Side-chain edits in a minibinder against a probable thymidylate kinase

The binder covered a largely helical, hydrophobic surface of a probable thymidylate kinase from Nitrososphaerota, with charged residues around its rim. All complexes described here were modeled, and all binding outcomes were predicted from those models rather than measured.

Target sequence: MDGQGLIVAIEGIDGAGKTTQAKRLVRFLRSKGMAAKYTAEPTSSVLGKMIKSYLRRGGVDPHLLALLFAADRIYHLKKTVNPMLEKGHIVVCDRYLYSSYAYQGVMTGQPLWVREINRMAPHPDIAVLLDISVEEALRRKKRRISFEDPDFLEQVRGEYLRLCESGLMVKIDAGGEIDAVFRELVKVVAPRLGLKHET

Starting binder sequence, 75 residues: EDLDEIVEELKERYGVTLEEVALAYVAAGIVANRYNADDEEELRYVRAAAERLREARRAGGSPTLRDIVRFLEEQ

This is the structural model for those sequences.
Amino acid sequence: MDGQGLIVAIEGIDGAGKTTQAKRLVRFLRSKGMAAKYTAEPTSSVLGKMIKSYLRRGGVDPHLLALLFAADRIYHLKKTVNPMLEKGHIVVCDRYLYSSYAYQGVMTGQPLWVREINRMAPHPDIAVLLDISVEEALRRKKRRISFEDPDFLEQVRGEYLRLCESGLMVKIDAGGEIDAVFRELVKVVAPRLGLKHET
Amino acid sequence: EDLDEIVEELKERYGVTLEEVALAYVAAGIVANRYNADDEEELRYVRAAAERLREARRAGGSPTLRDIVRFLEEQ
């Protein structure tokens, strides 16, 4: 019925709890007998490492950064995600396509071009925004070395919210306790995977 | 890993920059997806794109993603 797997994308600005929730979701799905796998972008490839280096240093051309994210995504799909999908796995991806729509769309000011360079990437089957205020996100970050501008983060959050309004993503309020956020995440995801939701 | 080897090959054999590698991968991915190409054919697209980008740069050009996609489709 579908020997094909699914992509579940977990999105949000840094500090929203994406990694914690994504890994917990994988464990939950496995406890229900499903073949679920965790993965993340940027990858550990040479492209992903370069992206991480530029994000720490700053000063990179936004268009180059967008291209690097797009290329890393093609590698990620080819090497990791597509093989898992072909095996019928549920791939829980900690950041994926809509991270570029939001972050690189704002950084470049060219959202249509960002969509174009990413057009070979399949849209996620389920995409969830873990939404928190910029103030809360900055409060949660333990390391304050980031040069992230709050006004930039407000614009990124705004783009994520527009993606929710368009129906591409489902918004979850991530400002609450970790367990409550997880229960809401399961409520969104489990029915789409054919599971009765109870956490 | 395979990607590291391919990136080094492109830089060594074609003399391309990291931006050109990124652009080549994106263009090849678009074309491969559009025509349902296998891995071997997609890699041929990557190499063709890298060569075209080097040639264009040495001639003073700066082709766009659309230019490279169009070039690959004509191959």

The binder's second helix lay across the target from Leu64 and Leu68, past Ala70 and Ala71, to Met120. Its first helix met target Val46 and Leu47, its third faced target Lys78, and its fourth rested on target Ile117. Each edit was made to the binder in the working design, meaning the best design up to that point.

With Glu19→Met, in the second helix, predicted binding went up sharply. Glutamate had lain against target Leu64, whereas methionine reached both Leu64 and Leu67, and binder Asp39 gained a salt bridge to target Lys79. A flexible, nonpolar chain probably suited these leucines better than a carboxylate, which is costly to strip of water. The edit was carried forward.

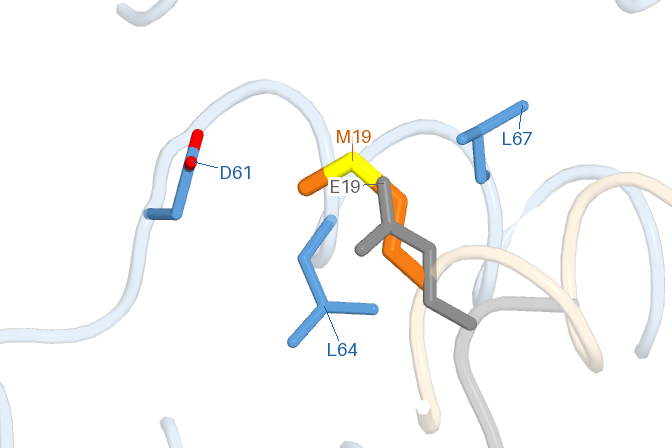
Glu19→Met near target Asp61, Leu64 and Leu67, with the old side chain in gray, the new one in orange and target residues in blue. Only one of the repeated predictions is pictured each time, with dashes for its possible hydrogen bonds; the text goes by what most predictions agree on, which may be fewer bonds.

Benchmarked against the working design, Lys11→Leu, in the first helix, ranked higher for predicted binding. Lysine had no lasting target contact, and leucine only grazed target Met50. However, binder Asp4 gained a hydrogen bond to the backbone of target Val46, and binder Leu18 and Tyr25 met target Leu68 and Ala71, respectively, although the bridge to target Lys79 disappeared. The benefit may therefore have come indirectly, from better seating of the helices. This edit was also kept.

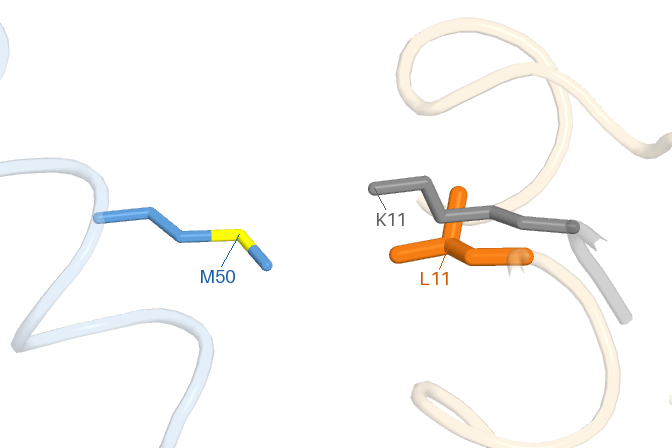
Lys11→Leu beside target Met50.

With Ala22→Leu in place, the binder was predicted to fall far short of the working design. Alanine, in the second helix, had nestled against target Leu67, but the leucine variant yielded no reliable bound model. The helix probably lay too close to the target here to admit a larger side chain.

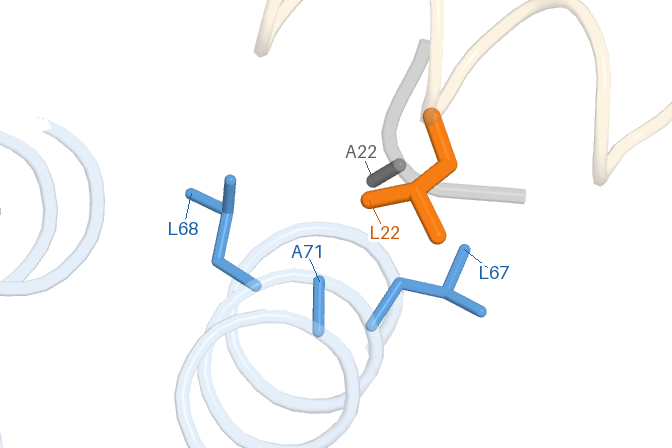
Ala22→Leu with target Leu67, Leu68 and Ala71.

For Asp4→Glu, in the first helix, predicted affinity stayed about level. The longer acid still touched target Val46 but gave up the hydrogen bond to its backbone, suggesting that this bond was dispensable. Aspartate was retained.

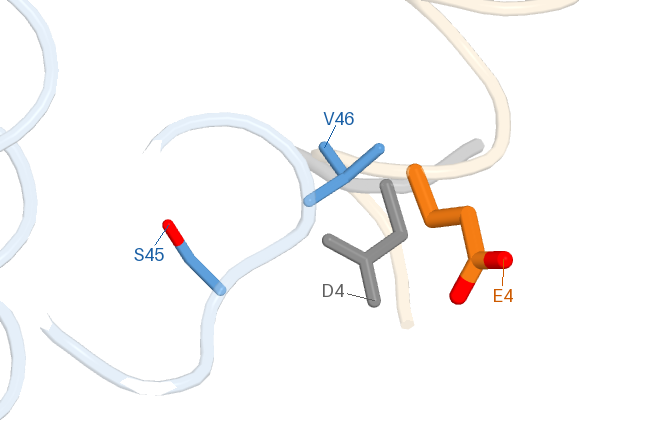
Asp4→Glu beside target Ser45 and Val46.

With Leu18→Phe, in the second helix, predicted binding went down steeply. Leucine had sat among target Met50, Tyr54, Leu64 and Leu68, while the phenylalanine variant could not be placed on the target with confidence. A rigid, flat ring presumably fitted this hydrophobic pocket poorly, and the edit was discarded.

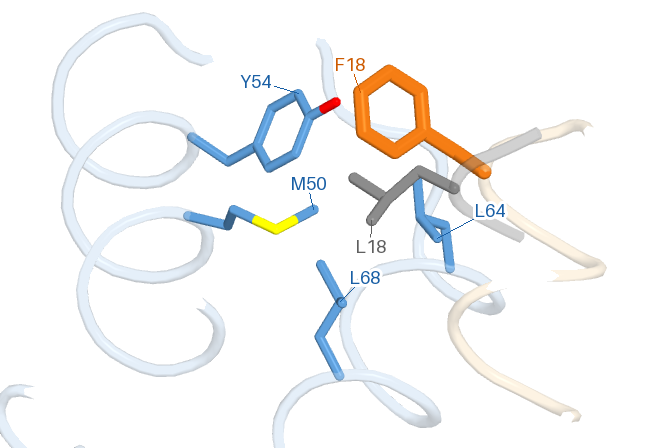
Leu18→Phe among target Met50, Tyr54, Leu64 and Leu68.

Against the working design, Ala22→Val ranked far lower for predicted binding. As with leucine, no dependable complex emerged to show what replaced alanine's contact with target Leu67. Even a modest increase in bulk seemed too much, so alanine stayed.

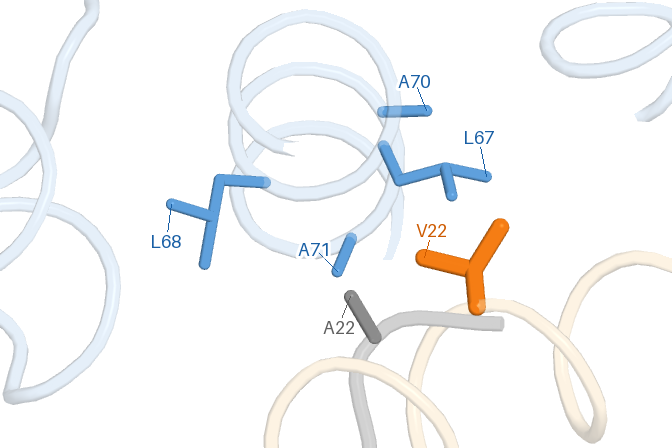
Ala22→Val with target Leu67, Leu68, Ala70 and Ala71.

With Val26→Tyr, in the second helix, the modeled binder appeared to underperform the working design by a wide margin. Tyrosine kept valine's contacts with target Ala70, Ala71, Ile74 and Ile117 and added a hydrogen bond to the Ile117 backbone, but the binder shifted. New contacts formed with target His63, Val46 and Lys78, while binder Leu18 left target Leu68, binder Ala22 left target Leu67, and binder Asp4 lost its hydrogen bond. The ring probably pried the helix from its seat, and valine was kept.

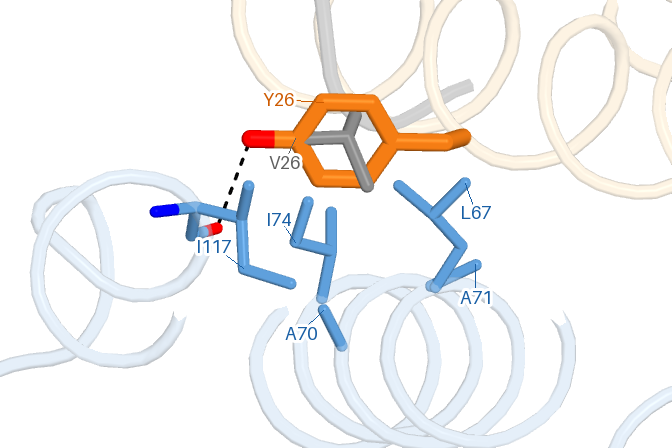
Val26→Tyr with target Leu67, Ala70, Ala71, Ile74 and Ile117.

For Val7→Ile, in the first helix, computed affinity was essentially unchanged. Valine had touched target Val46, and isoleucine touched the adjacent Leu47 instead, apparently an even exchange of hydrophobic contacts. The edit was not adopted.

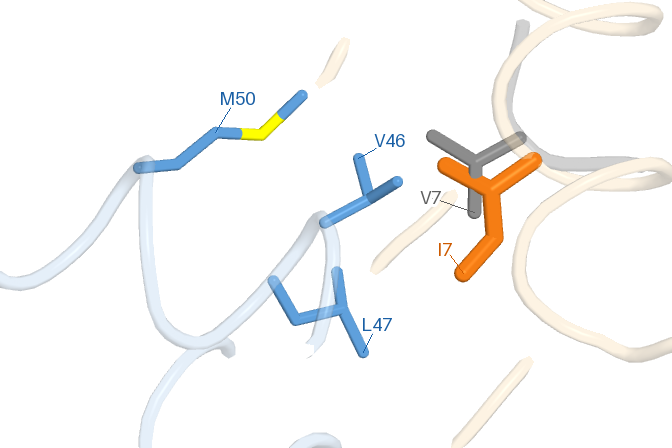
Val7→Ile near target Val46, Leu47 and Met50.

With Ile68→Val, in the fourth helix, predicted binding stayed put. Neither residue made sustained contact with the target, so removing a methyl group here had little evident bearing on the interface. Isoleucine remained.

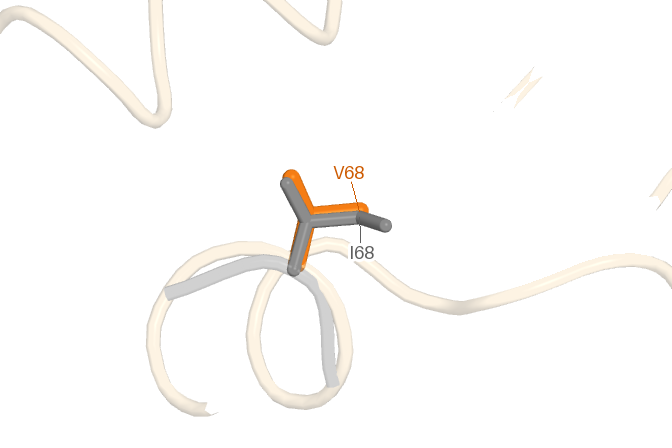
Ile68→Val, with no target residue near enough to draw.

Compared with the working design, Asp39→Glu, in the third helix, ranked about equally for predicted binding. Aspartate had formed a salt bridge with target Lys78, and glutamate formed one with Lys79 instead. Either acid seemed able to find a partner on this basic edge, and the edit was set aside.

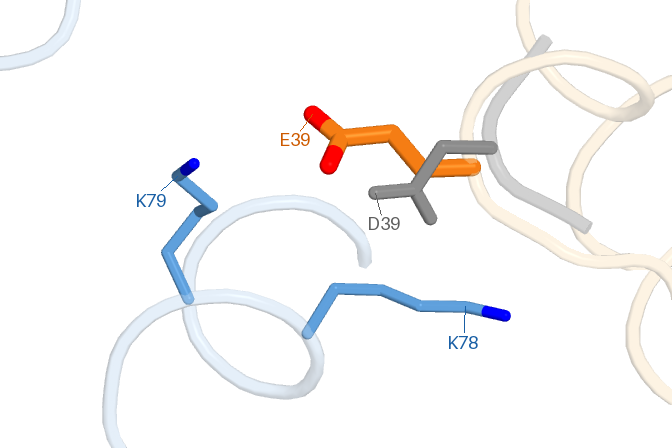
Asp39→Glu facing target Lys78 and Lys79.

With Val7→Asp in place, the binder was expected to bind much more weakly than the working design. Aspartate held no target contact where valine had met target Val46. Binder Asp4 also came away from that residue, and binder Tyr25 from target Ile74. A charge facing this nonpolar patch probably loosened the first helix, so the edit was dropped.

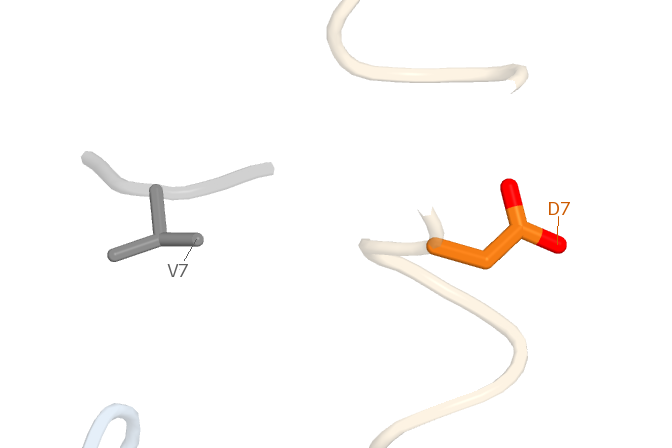
Val7→Asp, with the old binder overlaid on the new pose and no target residue near enough to draw.

For Asn33→Val, in the second helix, predicted affinity fell. Both side chains lay against target Met120, and binder Glu42 gained a contact with target Lys78, so the contacts did not explain the loss. Asparagine was retained.

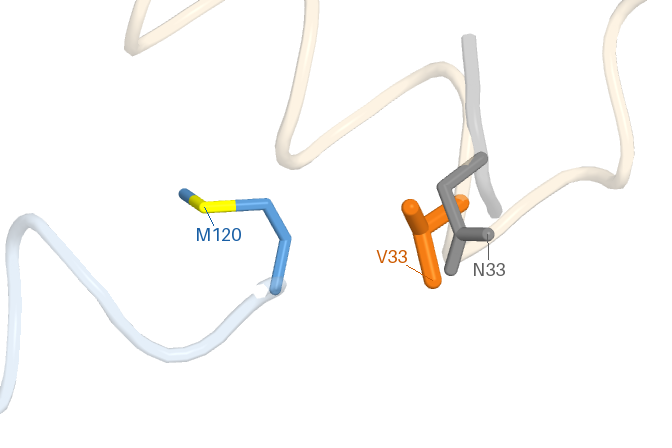
Asn33→Val beside target Met120.

With Asp2→Ser, in the binder's N-terminal loop, predicted binding held roughly steady. Neither residue engaged the target consistently, and a new contact between binder Glu42 and target Lys78 brought no evident benefit. The working design stood.

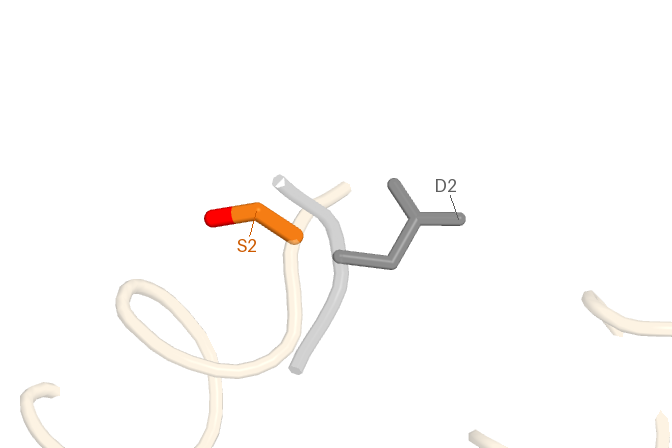
Asp2→Ser, with no target residue near enough to draw.

Benchmarked against the working design, Met19→Leu ranked lower for predicted binding. Both residues touched target Leu64, the only steady partner methionine had by then. Hydrophobicity alone was apparently insufficient, and the longer, unbranched methionine may have conformed better to the surface.

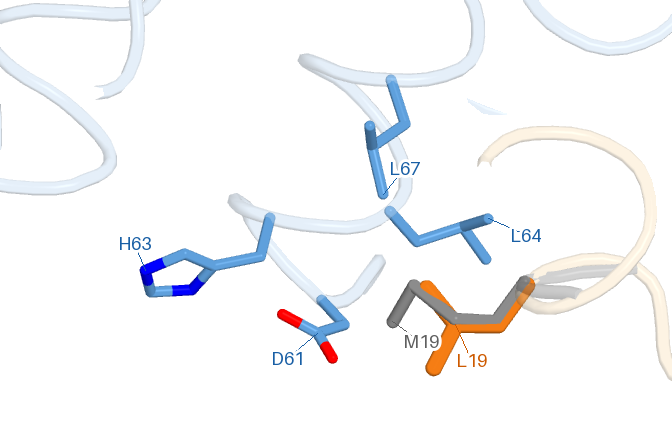
Met19→Leu near target Asp61, His63, Leu64 and Leu67.

With Met19→Val in place, the binder was predicted to trail the working design by a large margin. Valine also touched target Leu64, but binder Asp39 lost its salt bridge to target Lys78. Shorter still than leucine, and less favorable in a helix, valine plausibly covered the site less well. Methionine stayed.

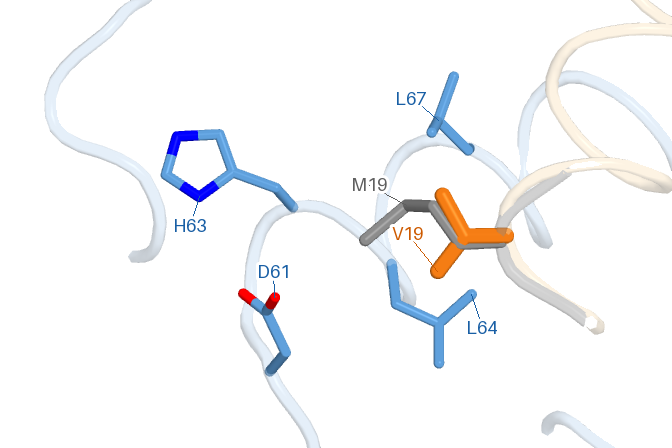
Met19→Val near target Asp61, His63, Leu64 and Leu67.

For Arg34→Lys, in the second helix, predicted affinity rose. Neither residue held a persistent target contact, leaving the gain unexplained. Arginine had lain near the like-charged target Arg119 in the starting model, but lysine is also positive, so relief of repulsion was only a conjecture. The edit joined the working design.

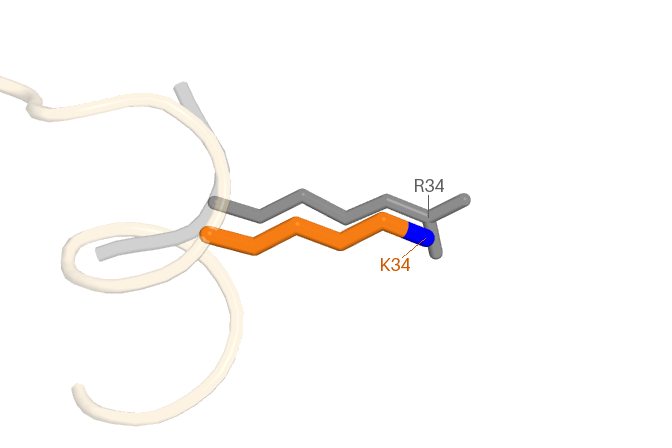
Arg34→Lys, with no target residue near enough to draw.

With Val7→Leu, predicted binding went down. In the updated working design valine touched target Leu47, whereas leucine touched Val46. Binder Leu3 moved onto target Val46, Leu47 and Tyr75, while binder Asp4 lost target Ser45, Tyr75 and its backbone hydrogen bond. Since isoleucine had been tolerated, the shape of leucine, rather than its size, may have reseated the helix. Valine was kept.

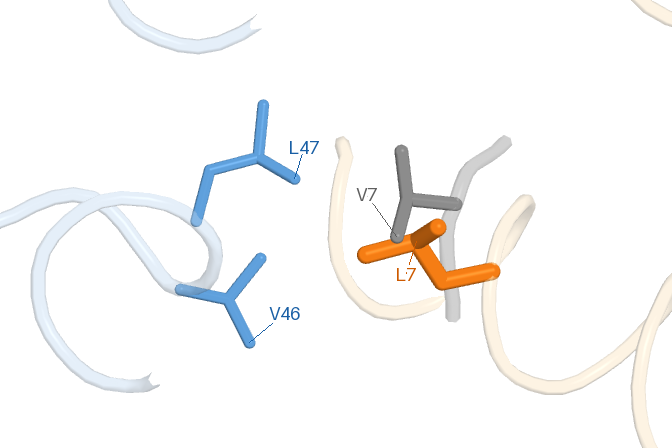
Val7→Leu beside target Val46 and Leu47.

Against the working design, Leu65→Ile, in the fourth helix, ranked about the same for predicted binding. Leucine had touched target Glu116 and Ile117, and isoleucine kept only Glu116, suggesting some latitude at this peripheral site. The edit was not taken up.

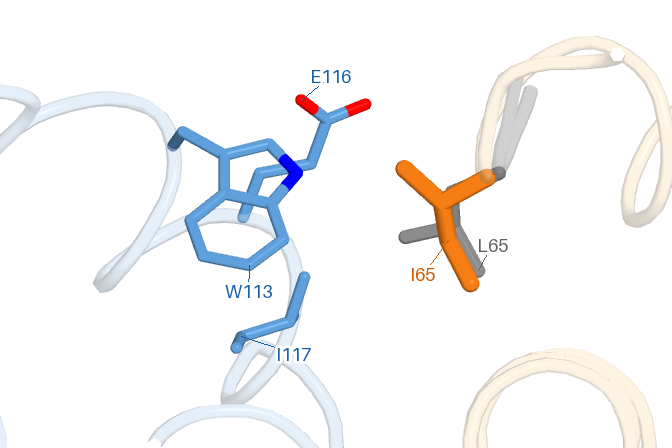
Leu65→Ile near target Trp113, Glu116 and Ile117.

The best design overall combined Glu19→Met, Lys11→Leu and Arg34→Lys. Its interface was modeled with confidence, and it was predicted to bind far better than the starting binder.

Final binder sequence: EDLDEIVEELLERYGVTLMEVALAYVAAGIVANKYNADDEEELRYVRAAAERLREARRAGGSPTLRDIVRFLEEQ

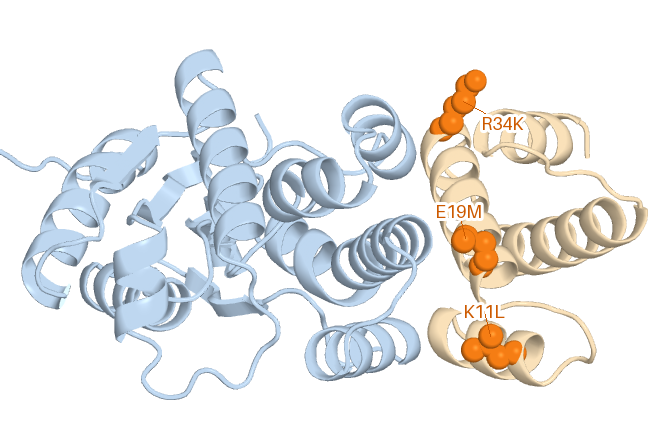
The whole final complex, with the target in pale blue, the binder in pale orange and side chains that differ from the start as orange spheres.

Taken together, the predictions favored a closely fitted hydrophobic face on the binder's second helix. That meant leucine at position 18 in the pocket of target Met50, Tyr54, Leu64 and Leu68, methionine at 19 over target Leu64, a small alanine at 22 against target Leu67, and a compact valine at 26 over target Ala70, Ala71 and Ile117. On the first helix, they favored valine or isoleucine at 7, facing target Val46 and Leu47, and leucine over lysine at 11. Asparagine at 33 and lysine at 34 were preferred for less clear reasons. At the rim, either acid at binder position 39 suited the target's lysines, and positions 2, 4, 65 and 68 tolerated the mild edits tried. The changes to avoid, according to the models, were extra bulk at 18, 22 or 26, a shorter or acidic side chain at 19, and aspartate or leucine at 7.